The target was bacterial ribosome-binding factor A.

Target sequence: MSVLPYKRADRVAELLKEEISRILAEEVKDPRIGMVTITRVRLTDDLRYARVYFSVMGGVQKRDQSLTGLNRAKQFIRAEIRAHTDLRYTPEVEFLYDDSLDYSERIEHLIAEIHRSKENDEA

Starting binder sequence: GPYLESSGRRAGQRVYRYYEEAMELYREGADPALVRALAREILALDDRLSADAANRSQREFYRRLSVALDRLRAIVAQ

Structure prediction before any mutation:
Amino acid sequence: MSVLPYKRADRVAELLKEEISRILAEEVKDPRIGMVTITRVRLTDDLRYARVYFSVMGGVQKRDQSLTGLNRAKQFIRAEIRAHTDLRYTPEVEFLYDDSLDYSERIEHLIAEIHRSKENDEA
Amino acid sequence: GPYLESSGRRAGQRVYRYYEEAMELYREGADPALVRALAREILALDDRLSADAANRSQREFYRRLSVALDRLRAIVAQ
């Protein structure tokens, strides 16, 4: 397992998260893109490819519409990153839906269900 | 909020808190099927979040998290 360049990749990932969030809020006008939040960015070890995770309110339809709009805006977003950062190479960007909040919600539901089950058994 | 803790450490702390709750329920003898389902969801959450944490080899906290994840895997295997 390579630990290099783990600090650089983390720093670049945070830079990309911040810049992509700004670009989406200020520069991109595609109406298919809902109120998206960039939640995580993961770079390949060579820093050439970035997985950019997003969430959005509005269910599966809004998720799919936002993904379509983000994919169409991809090259514009890359151009803005190149223009506004000091990165030597601008990575290719892949947008993916972040479903980690869905898992958190299911975890909380299971915990509550177990507690309710215990209360019923003790009553 | 703090730039340095938003992606890796905060995510790991969230998974670790869920692990603690699951282990408490396990020790209290909660329904084994529900506890296994809970352990599976916590492991799945960690899988989702660890895709962002290419450098999870750091420090004491991540060592504790690795031990916790192994315990959850053992529960799932029962």
């Amino acid at each position: 397992m390579s630990v290099l360049p783990y600090k650089r990749a983390d720093r670049v990932a945070e830079l990309l998260k911040e810049e992509i969030s700004r670009i989406l809020a200020e520069e991109v006008k595609d109406p298919r893109i809902g109120m998206v939040t960039i939640t995580r960015v993961r770079l390949t070890d060579d820093l050439r490819y970035a997985r950019v995770y997003f969430s959005v309110m509005g269910g599966v339809q809004k998720r799919d519409q936002s993904l379509t709009g983000l994919n169409r805006a991809k090259q514009f977003i890359r151009a803005e990153i190149r223009a506004h950062t000091d990165l030597r190479y601008t990575p290719e960007v892949e947008f993916l839906y972040d479903d980690s909040l869905d898992y958190s919600e299911r975890i909380e539901h299971l915990i509550a269900e177990i507690h309710r089950s215990k209360e019923n058994d003790e009553a | 909020g703090p730039y340095l803790e938003s992606s890796g450490r905060r995510a790991g702390q969230r998974v670790y808190r869920y692990y603690e709750e699951a282990m408490e329920l396990y020790r209290e003898g909660a329904d084994p099927a529900l506890v296994r389902a809970l352990a599976r969801e916590i492991l799945a959450l960690d899988d989702r979040l660890s895709a962002d944490a290419a450098n999870r080899s750091q420090r004491e906290f991540y060592r504790r998290l690795s031990v916790a994840l192994d315990r959850l895997r053992a529960i799932v295997a029962q």

All structures, and every judgment of a mutation's effect on binding, were computed rather than measured.

## Trial 1: Glu28→Gln

Glu28, in the binder's first helix, formed a salt bridge with the target's Lys118. Glu28→Gln was predicted to make the binder bind no differently, so the starting design remained the running best. Gln28 hydrogen-bonded to the same lysine, which suggested that a neutral polar partner could stand in for a charged one.

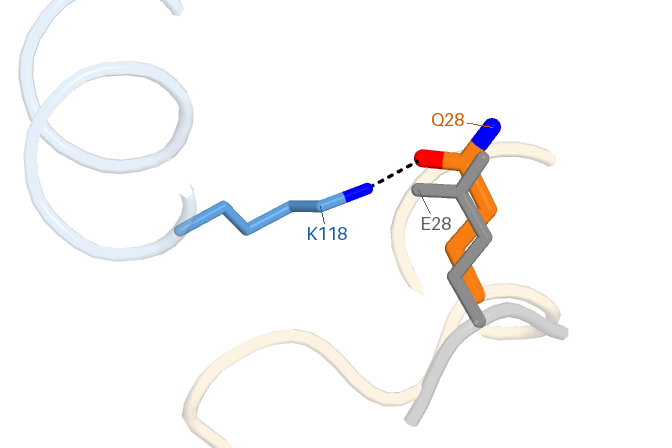
Glu28→Gln beside target Lys118, with the old side chain in gray, the new one in orange and the target residue in blue. Throughout, dashed lines are the polar contacts of just the one model drawn; a bond that most other predictions lack is treated as absent in the text.

## Trial 2: Leu45→Phe

Leu45, in the binder's second helix, rested against the target's Ser100, Tyr103 and Ile107. In the prediction, Leu45→Phe seemed not to matter for binding, and it was dropped. The ring touched the same residues, while the binder's Leu49 lost contact with target Ser100. The site apparently had room for a larger hydrophobic side chain without rewarding it.

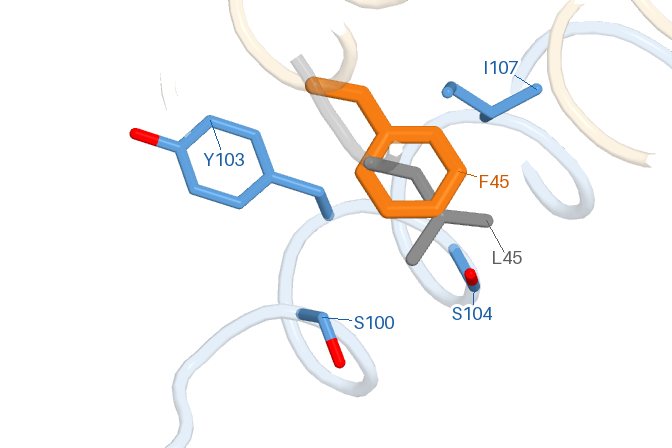
Leu45→Phe with target Ser100, Tyr103, Ser104 and Ile107.

## Trial 3: Asp46→Tyr

Asp46, in the binder's second helix, had no consistent contact with the target. The Asp46→Tyr mutant was expected to bind more avidly than the running best, and it took that place. Tyr46 made no lasting contact either, but elsewhere binder Ser7 met target Lys17 and binder Ala54 met target Arg42. The effect may have been indirect, as contacts at the mutated position did not explain it.

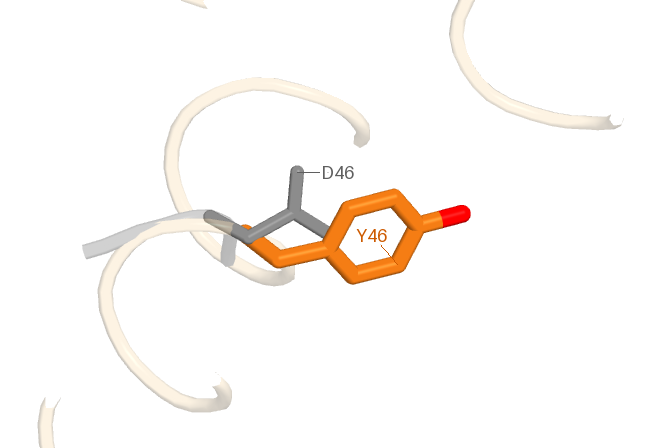
Asp46→Tyr, with the old binder laid onto the new pose and no target residue near enough to draw.

## Trial 4: Glu21→Val

In the running best, Glu21 of the first helix lay against the target's Ile111 and hydrogen-bonded to its His115. Our model suggested that Glu21→Val did not affect recognition of the target, and it was not kept. Val21 retained the Ile111 contact but lost the hydrogen bond, while binder Arg14 gained one to target Ser104. The bond to His115 therefore looked dispensable.

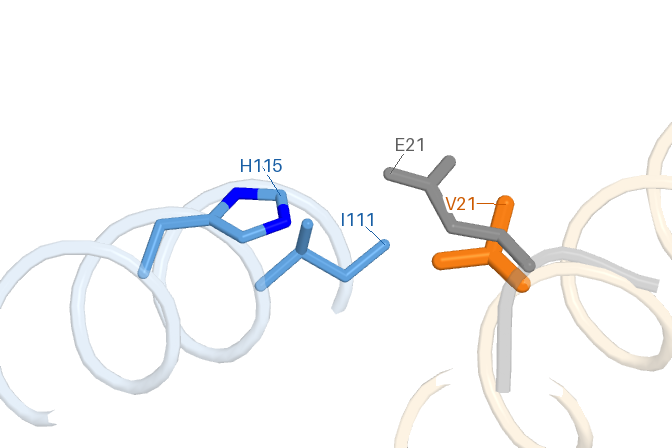
Glu21→Val with target Ile111 and His115.

## Trial 5: Arg48→Tyr

Arg48, in the binder's second helix, leaned on the target's Asp99 and Tyr103 and formed a salt bridge with that aspartate. Arg48→Tyr made the binder bind better in the model and joined Tyr46 in the running best.

Tyr48 gave up the salt bridge, hydrogen-bonded to the backbone of target Asp99 and fitted against Asp99, Ser100 and Tyr103. Binder Arg14 also gained hydrogen bonds to target Ser100 and Ser104, and binder Asp52 a salt bridge to target Arg51. A ring with a polar tip probably suited this surface, and removing a positive charge near target Arg40 may also have helped.

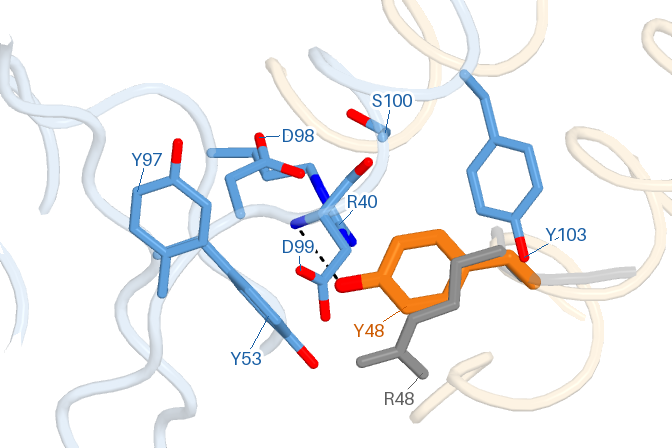
Arg48→Tyr among target residues including Arg40, Asp99, Ser100 and Tyr103.

## Trial 6: Gly8→Asp

Gly8, in the binder's first helix, only grazed the target's Arg40 and Arg42. Gly8→Asp seemed to help predicted binding greatly, and it was carried forward with both tyrosine mutations.

Asp8 formed salt bridges with both arginines and lay against Arg42. Elsewhere, binder Ala54 reached target Thr44, and binder Asp52 exchanged its salt bridge to target Arg51 for a backbone hydrogen bond. Binder Ser7 lost its hydrogen bond to the backbone of target Val41, and binder Arg10 its salt bridge with target Glu14. The gain most likely came from placing a carboxylate beside a positive patch where glycine had offered no side chain.

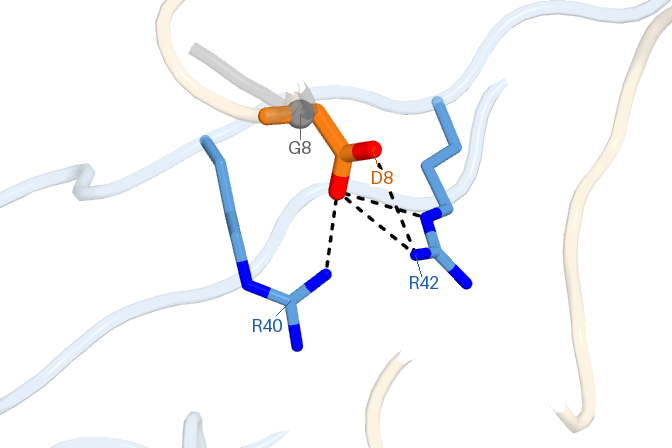
Gly8→Asp with target Arg40 and Arg42.

## Trial 7: Leu45→Ile

The binder's Leu45 still sat against the target's Ser100, Tyr103 and Ile107. The Leu45→Ile mutant was predicted to bind much as the running best did, so leucine stayed. Isoleucine kept the same neighbors. Together with the phenylalanine result, this suggested that the exact shape of the hydrophobic side chain mattered little here.

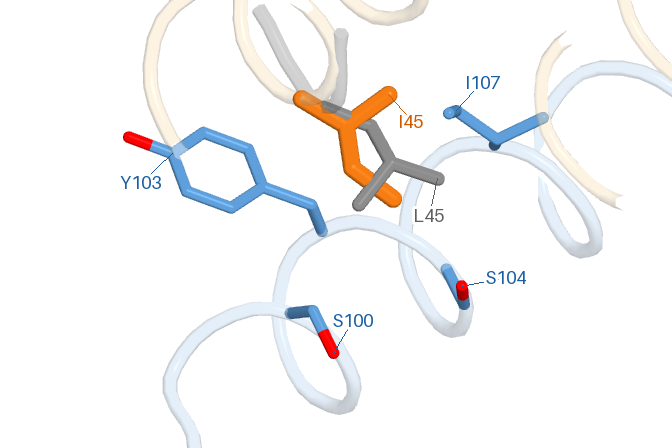
Leu45→Ile with target Ser100, Tyr103, Ser104 and Ile107.

## Trial 8: Ala44→Asn

Ala44, in the binder's second helix, touched the target's Tyr103. Our model indicated that Ala44→Asn left recognition about the same, and alanine was retained. Asn44 touched the same tyrosine, apparently finding no partner for its amide. Binder Arg9 gained a salt bridge with target Asp10, while binder Tyr18 lost its hydrogen bond to target Ser104 and binder Glu41 its contact with target Ile107.

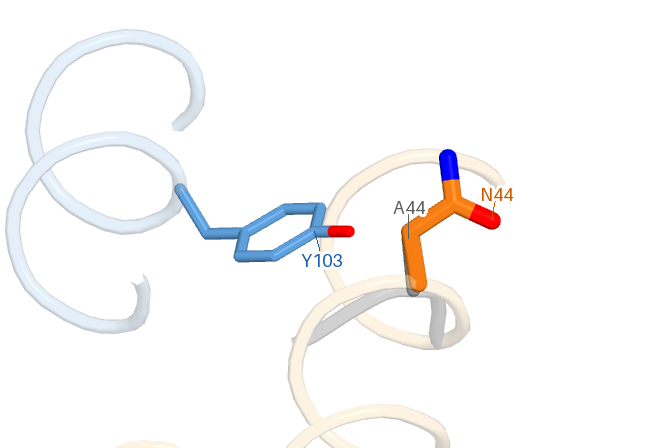
Ala44→Asn beside target Tyr103.

## Trial 9: Asp52→His

Asp52, in the loop after the binder's second helix, hydrogen-bonded through its backbone to the target's Arg42 and Arg51. Asp52→His made no real difference to computed binding and was set aside. His52 kept the backbone bond to Arg42 and rested against Arg51 instead of bonding to it, while binder Ala54 picked up target Leu43. A contact made through the backbone plausibly depended little on the side chain.

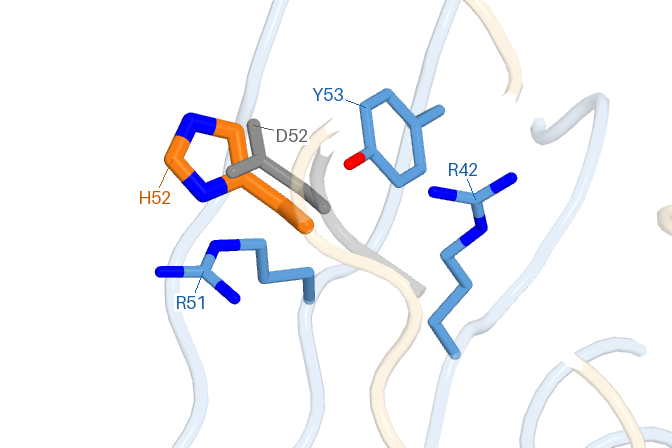
Asp52→His with target Arg42, Arg51 and Tyr53.

## Trial 10: Leu25→Tyr

Leu25, in the binder's first helix, contacted the target's Ile114. Leu25→Tyr appeared not to matter for modelled binding and was not adopted. Tyr25 spread across target Ile111, Ile114 and His115 and hydrogen-bonded to the histidine, but binder Tyr18 lost its hold on target Ser104. The gains and losses may have offset each other.

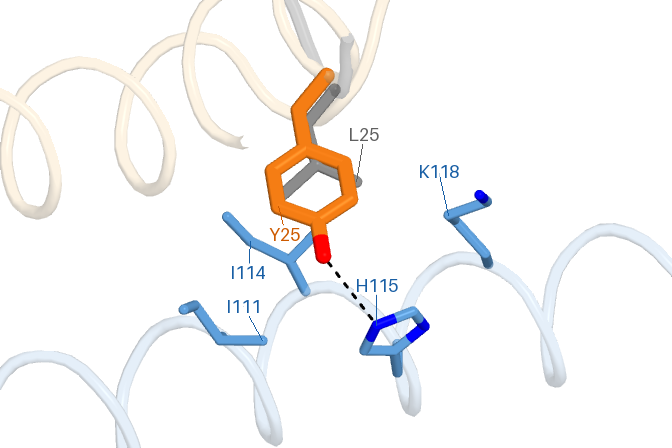
Leu25→Tyr with target Ile111, Ile114, His115 and Lys118.

## Trial 11: Ala11→Ser

Ala11, in the binder's first helix, made only glancing contact with the target's Arg40. The Ala11→Ser mutant was expected to bind about as avidly as the running best, which stayed unchanged. Ser11 remained at the fringe of the arginine, so its hydroxyl seemed to add nothing useful.

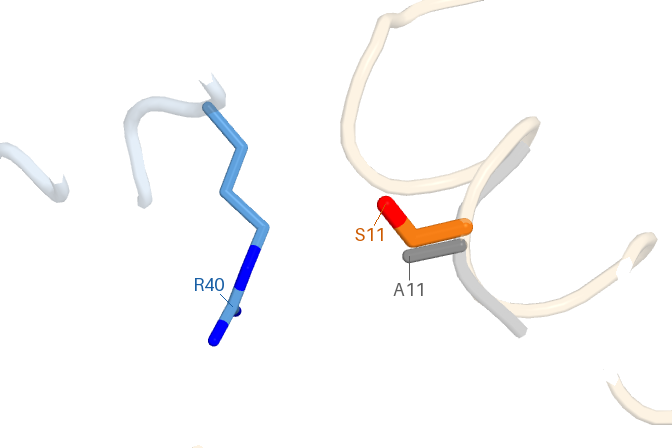
Ala11→Ser beside target Arg40.

## Trial 12: Ala30→Phe

Ala30, in the loop between the binder's first two helices, brushed the target's Ile114. Our model suggested that Ala30→Phe had no appreciable effect on recognition, and it was dropped. Phe30 settled against target Ile114 and Lys118, and binder Arg56 met target Tyr6, but binder Glu28 lost its salt bridge with Lys118. The ring may simply have traded one interaction with that lysine for another.

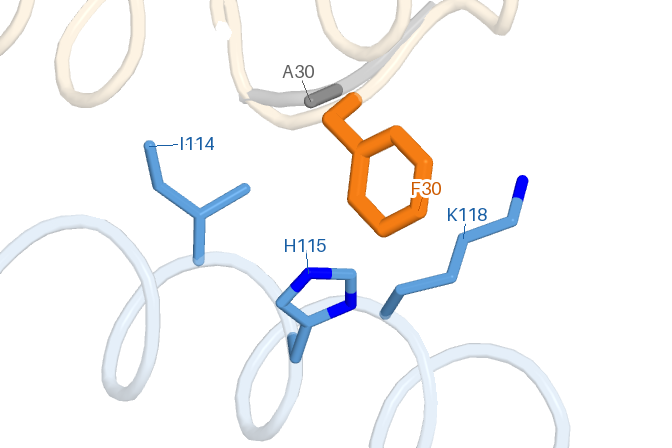
Ala30→Phe with target Ile114, His115 and Lys118.

## Trial 13: Asp52→Lys

The binder's loop residue Asp52 still made backbone hydrogen bonds to the target's Arg42 and Arg51. Asp52→Lys was predicted to leave binding essentially unchanged, so aspartate stayed. Lys52 kept the bond to Arg42 and lay against Arg51, bringing like charges close. Binder Arg9 gained a salt bridge with target Asp10, and binder Ala54 touched target Leu43. As with histidine, the preserved backbone bond seemed to count for more than side-chain charge.

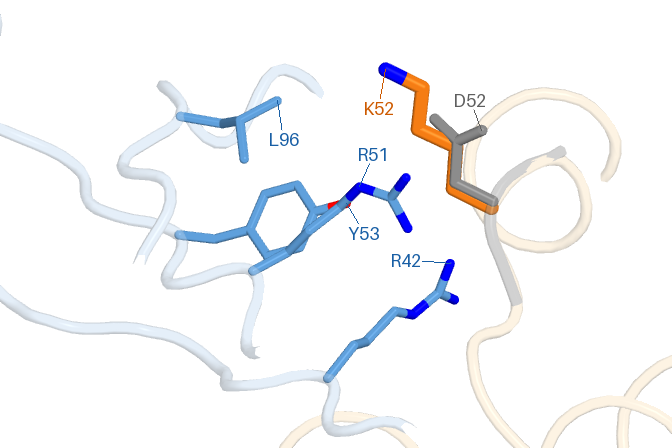
Asp52→Lys with target Arg42, Arg51, Tyr53 and Leu96.

## Trial 14: Leu49→Asp

Leu49, late in the binder's second helix, hydrogen-bonded through its backbone to the target's Arg42. Leu49→Asp seemed to hurt predicted binding severely and was rejected.

Asp49 formed a salt bridge with target Arg51, but the binder shifted position. Its Asp47 now bonded to target Arg42, and its Ala11 pressed against target Arg40. Meanwhile, binder Tyr18 parted from target Ser104, and binder Tyr48 lost its hydrogen bond to the backbone of target Asp99. Leucine probably helped seat the helix, and the new charge pairs apparently could not make up for disturbing it.

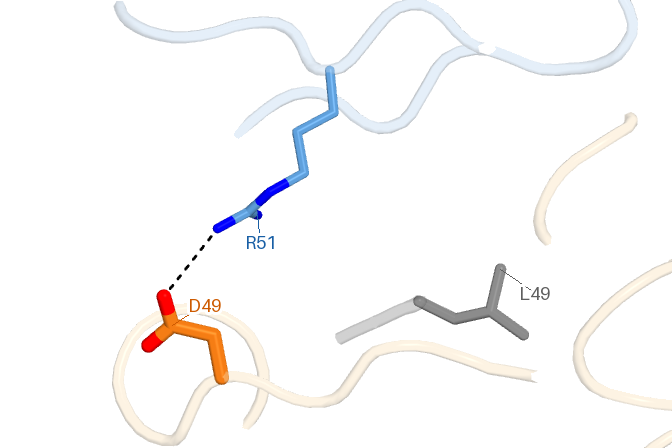
Leu49→Asp beside target Arg51, with the old binder laid onto the new pose.

## Trial 15: Ser57→Thr

Ser57, in the binder's third helix, hydrogen-bonded to the target's Asp10. The Ser57→Thr mutant was predicted to bind on a par with the running best and was not carried forward. Thr57 bonded to the backbone of target Tyr6 instead, which looked like an even exchange of polar partners.

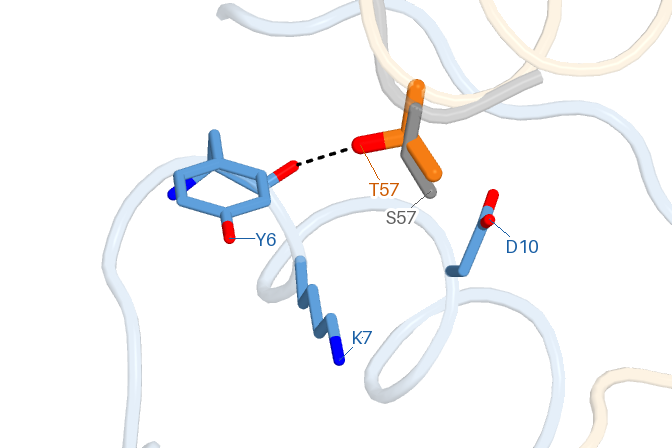
Ser57→Thr with target Tyr6, Lys7 and Asp10.

## Trial 16: Ser7→Ala

Ser7, in the binder's first helix, bonded to the target's Glu14 through both backbone and side chain, and touched target Lys17 and Arg40. According to our model, Ser7→Ala did not alter recognition, and serine was kept. Ala7 preserved all but the side-chain hydrogen bond. Binder Asp8 also nestled against target Arg40, and binder Arg9 paired with target Asp10. Either the hydroxyl contributed little or these contacts compensated for it.

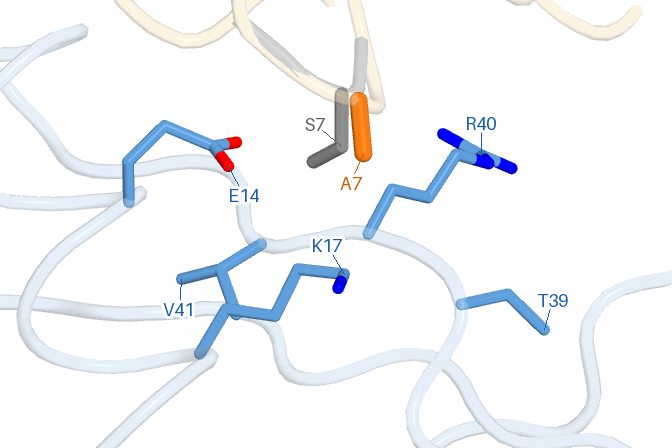
Ser7→Ala with target Glu14, Lys17, Thr39, Arg40 and Val41.

## Trial 17: Arg14→Lys

Arg14, in the binder's first helix, hydrogen-bonded to the target's Ser104. With Arg14→Lys, the binder was computed to bind no differently, and arginine stayed. Lys14 only skimmed target Ser104 and Glu108, suggesting that the lost hydrogen bond had been worth little.

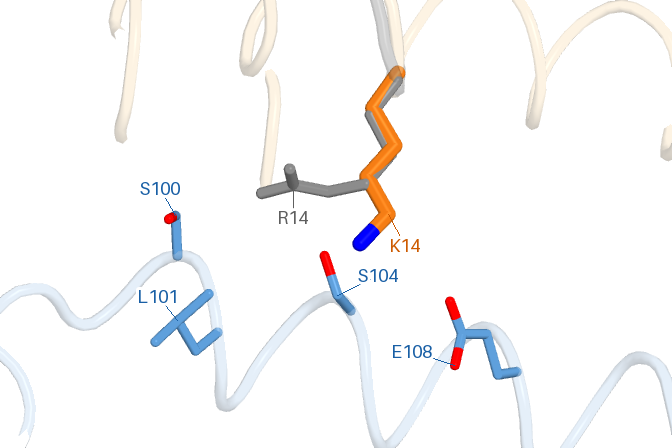
Arg14→Lys with target Ser100, Leu101, Ser104 and Glu108.

## The final design

The overall best design carried Gly8→Asp, Asp46→Tyr and Arg48→Tyr. It was predicted to bind far better than the starting design, and its interface was modelled with confidence.

Final binder sequence: GPYLESSDRRAGQRVYRYYEEAMELYREGADPALVRALAREILALYDYLSADAANRSQREFYRRLSVALDRLRAIVAQ

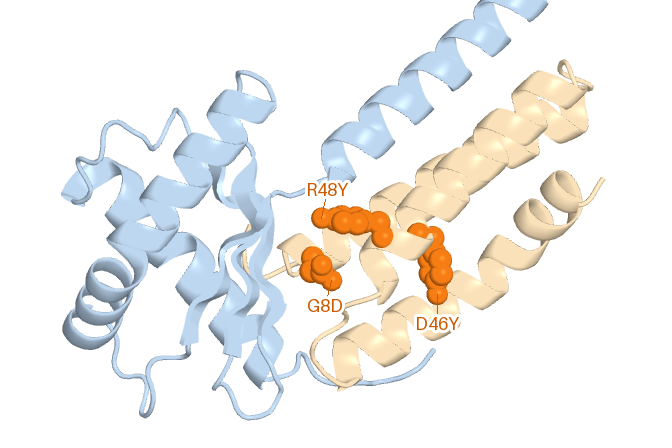
The whole final complex, with the target in pale blue, the binder in pale orange and the side chains changed by Gly8→Asp, Asp46→Tyr and Arg48→Tyr as orange spheres.

## What the target wanted from a binder

The predictions most strongly favored an acidic side chain at binder position 8, facing target Arg40 and Arg42. They also favored tyrosine over arginine at binder position 48, against target Asp99, Ser100 and Tyr103, and tyrosine over aspartate at position 46, for no clear structural reason.

Much of the modelled interface lay along the target helix bearing Tyr103, Ile107, Leu110, Ile111 and Ile114. The binder covered it with the largely hydrophobic Tyr18, Leu25, Leu34, Ala37, Leu38, Ile42 and Leu45, while its Glu41 paired with target Arg106. Of these, only positions 25 and 45 were varied, and extra bulk brought no predicted gain. Elsewhere, the backbones of binder residues 49 and 52 bonded to target Arg42, with position 52 accepting either charge, and the binder's polar Asn55, Ser57 and Gln58 met target Asp10.

The predictions favored keeping leucine at binder position 49 and avoiding aspartate there. An acid near the target's arginines improved predicted binding at position 8, where it replaced a glycine, but sharply weakened it at position 49, where it replaced a leucine and the binder shifted.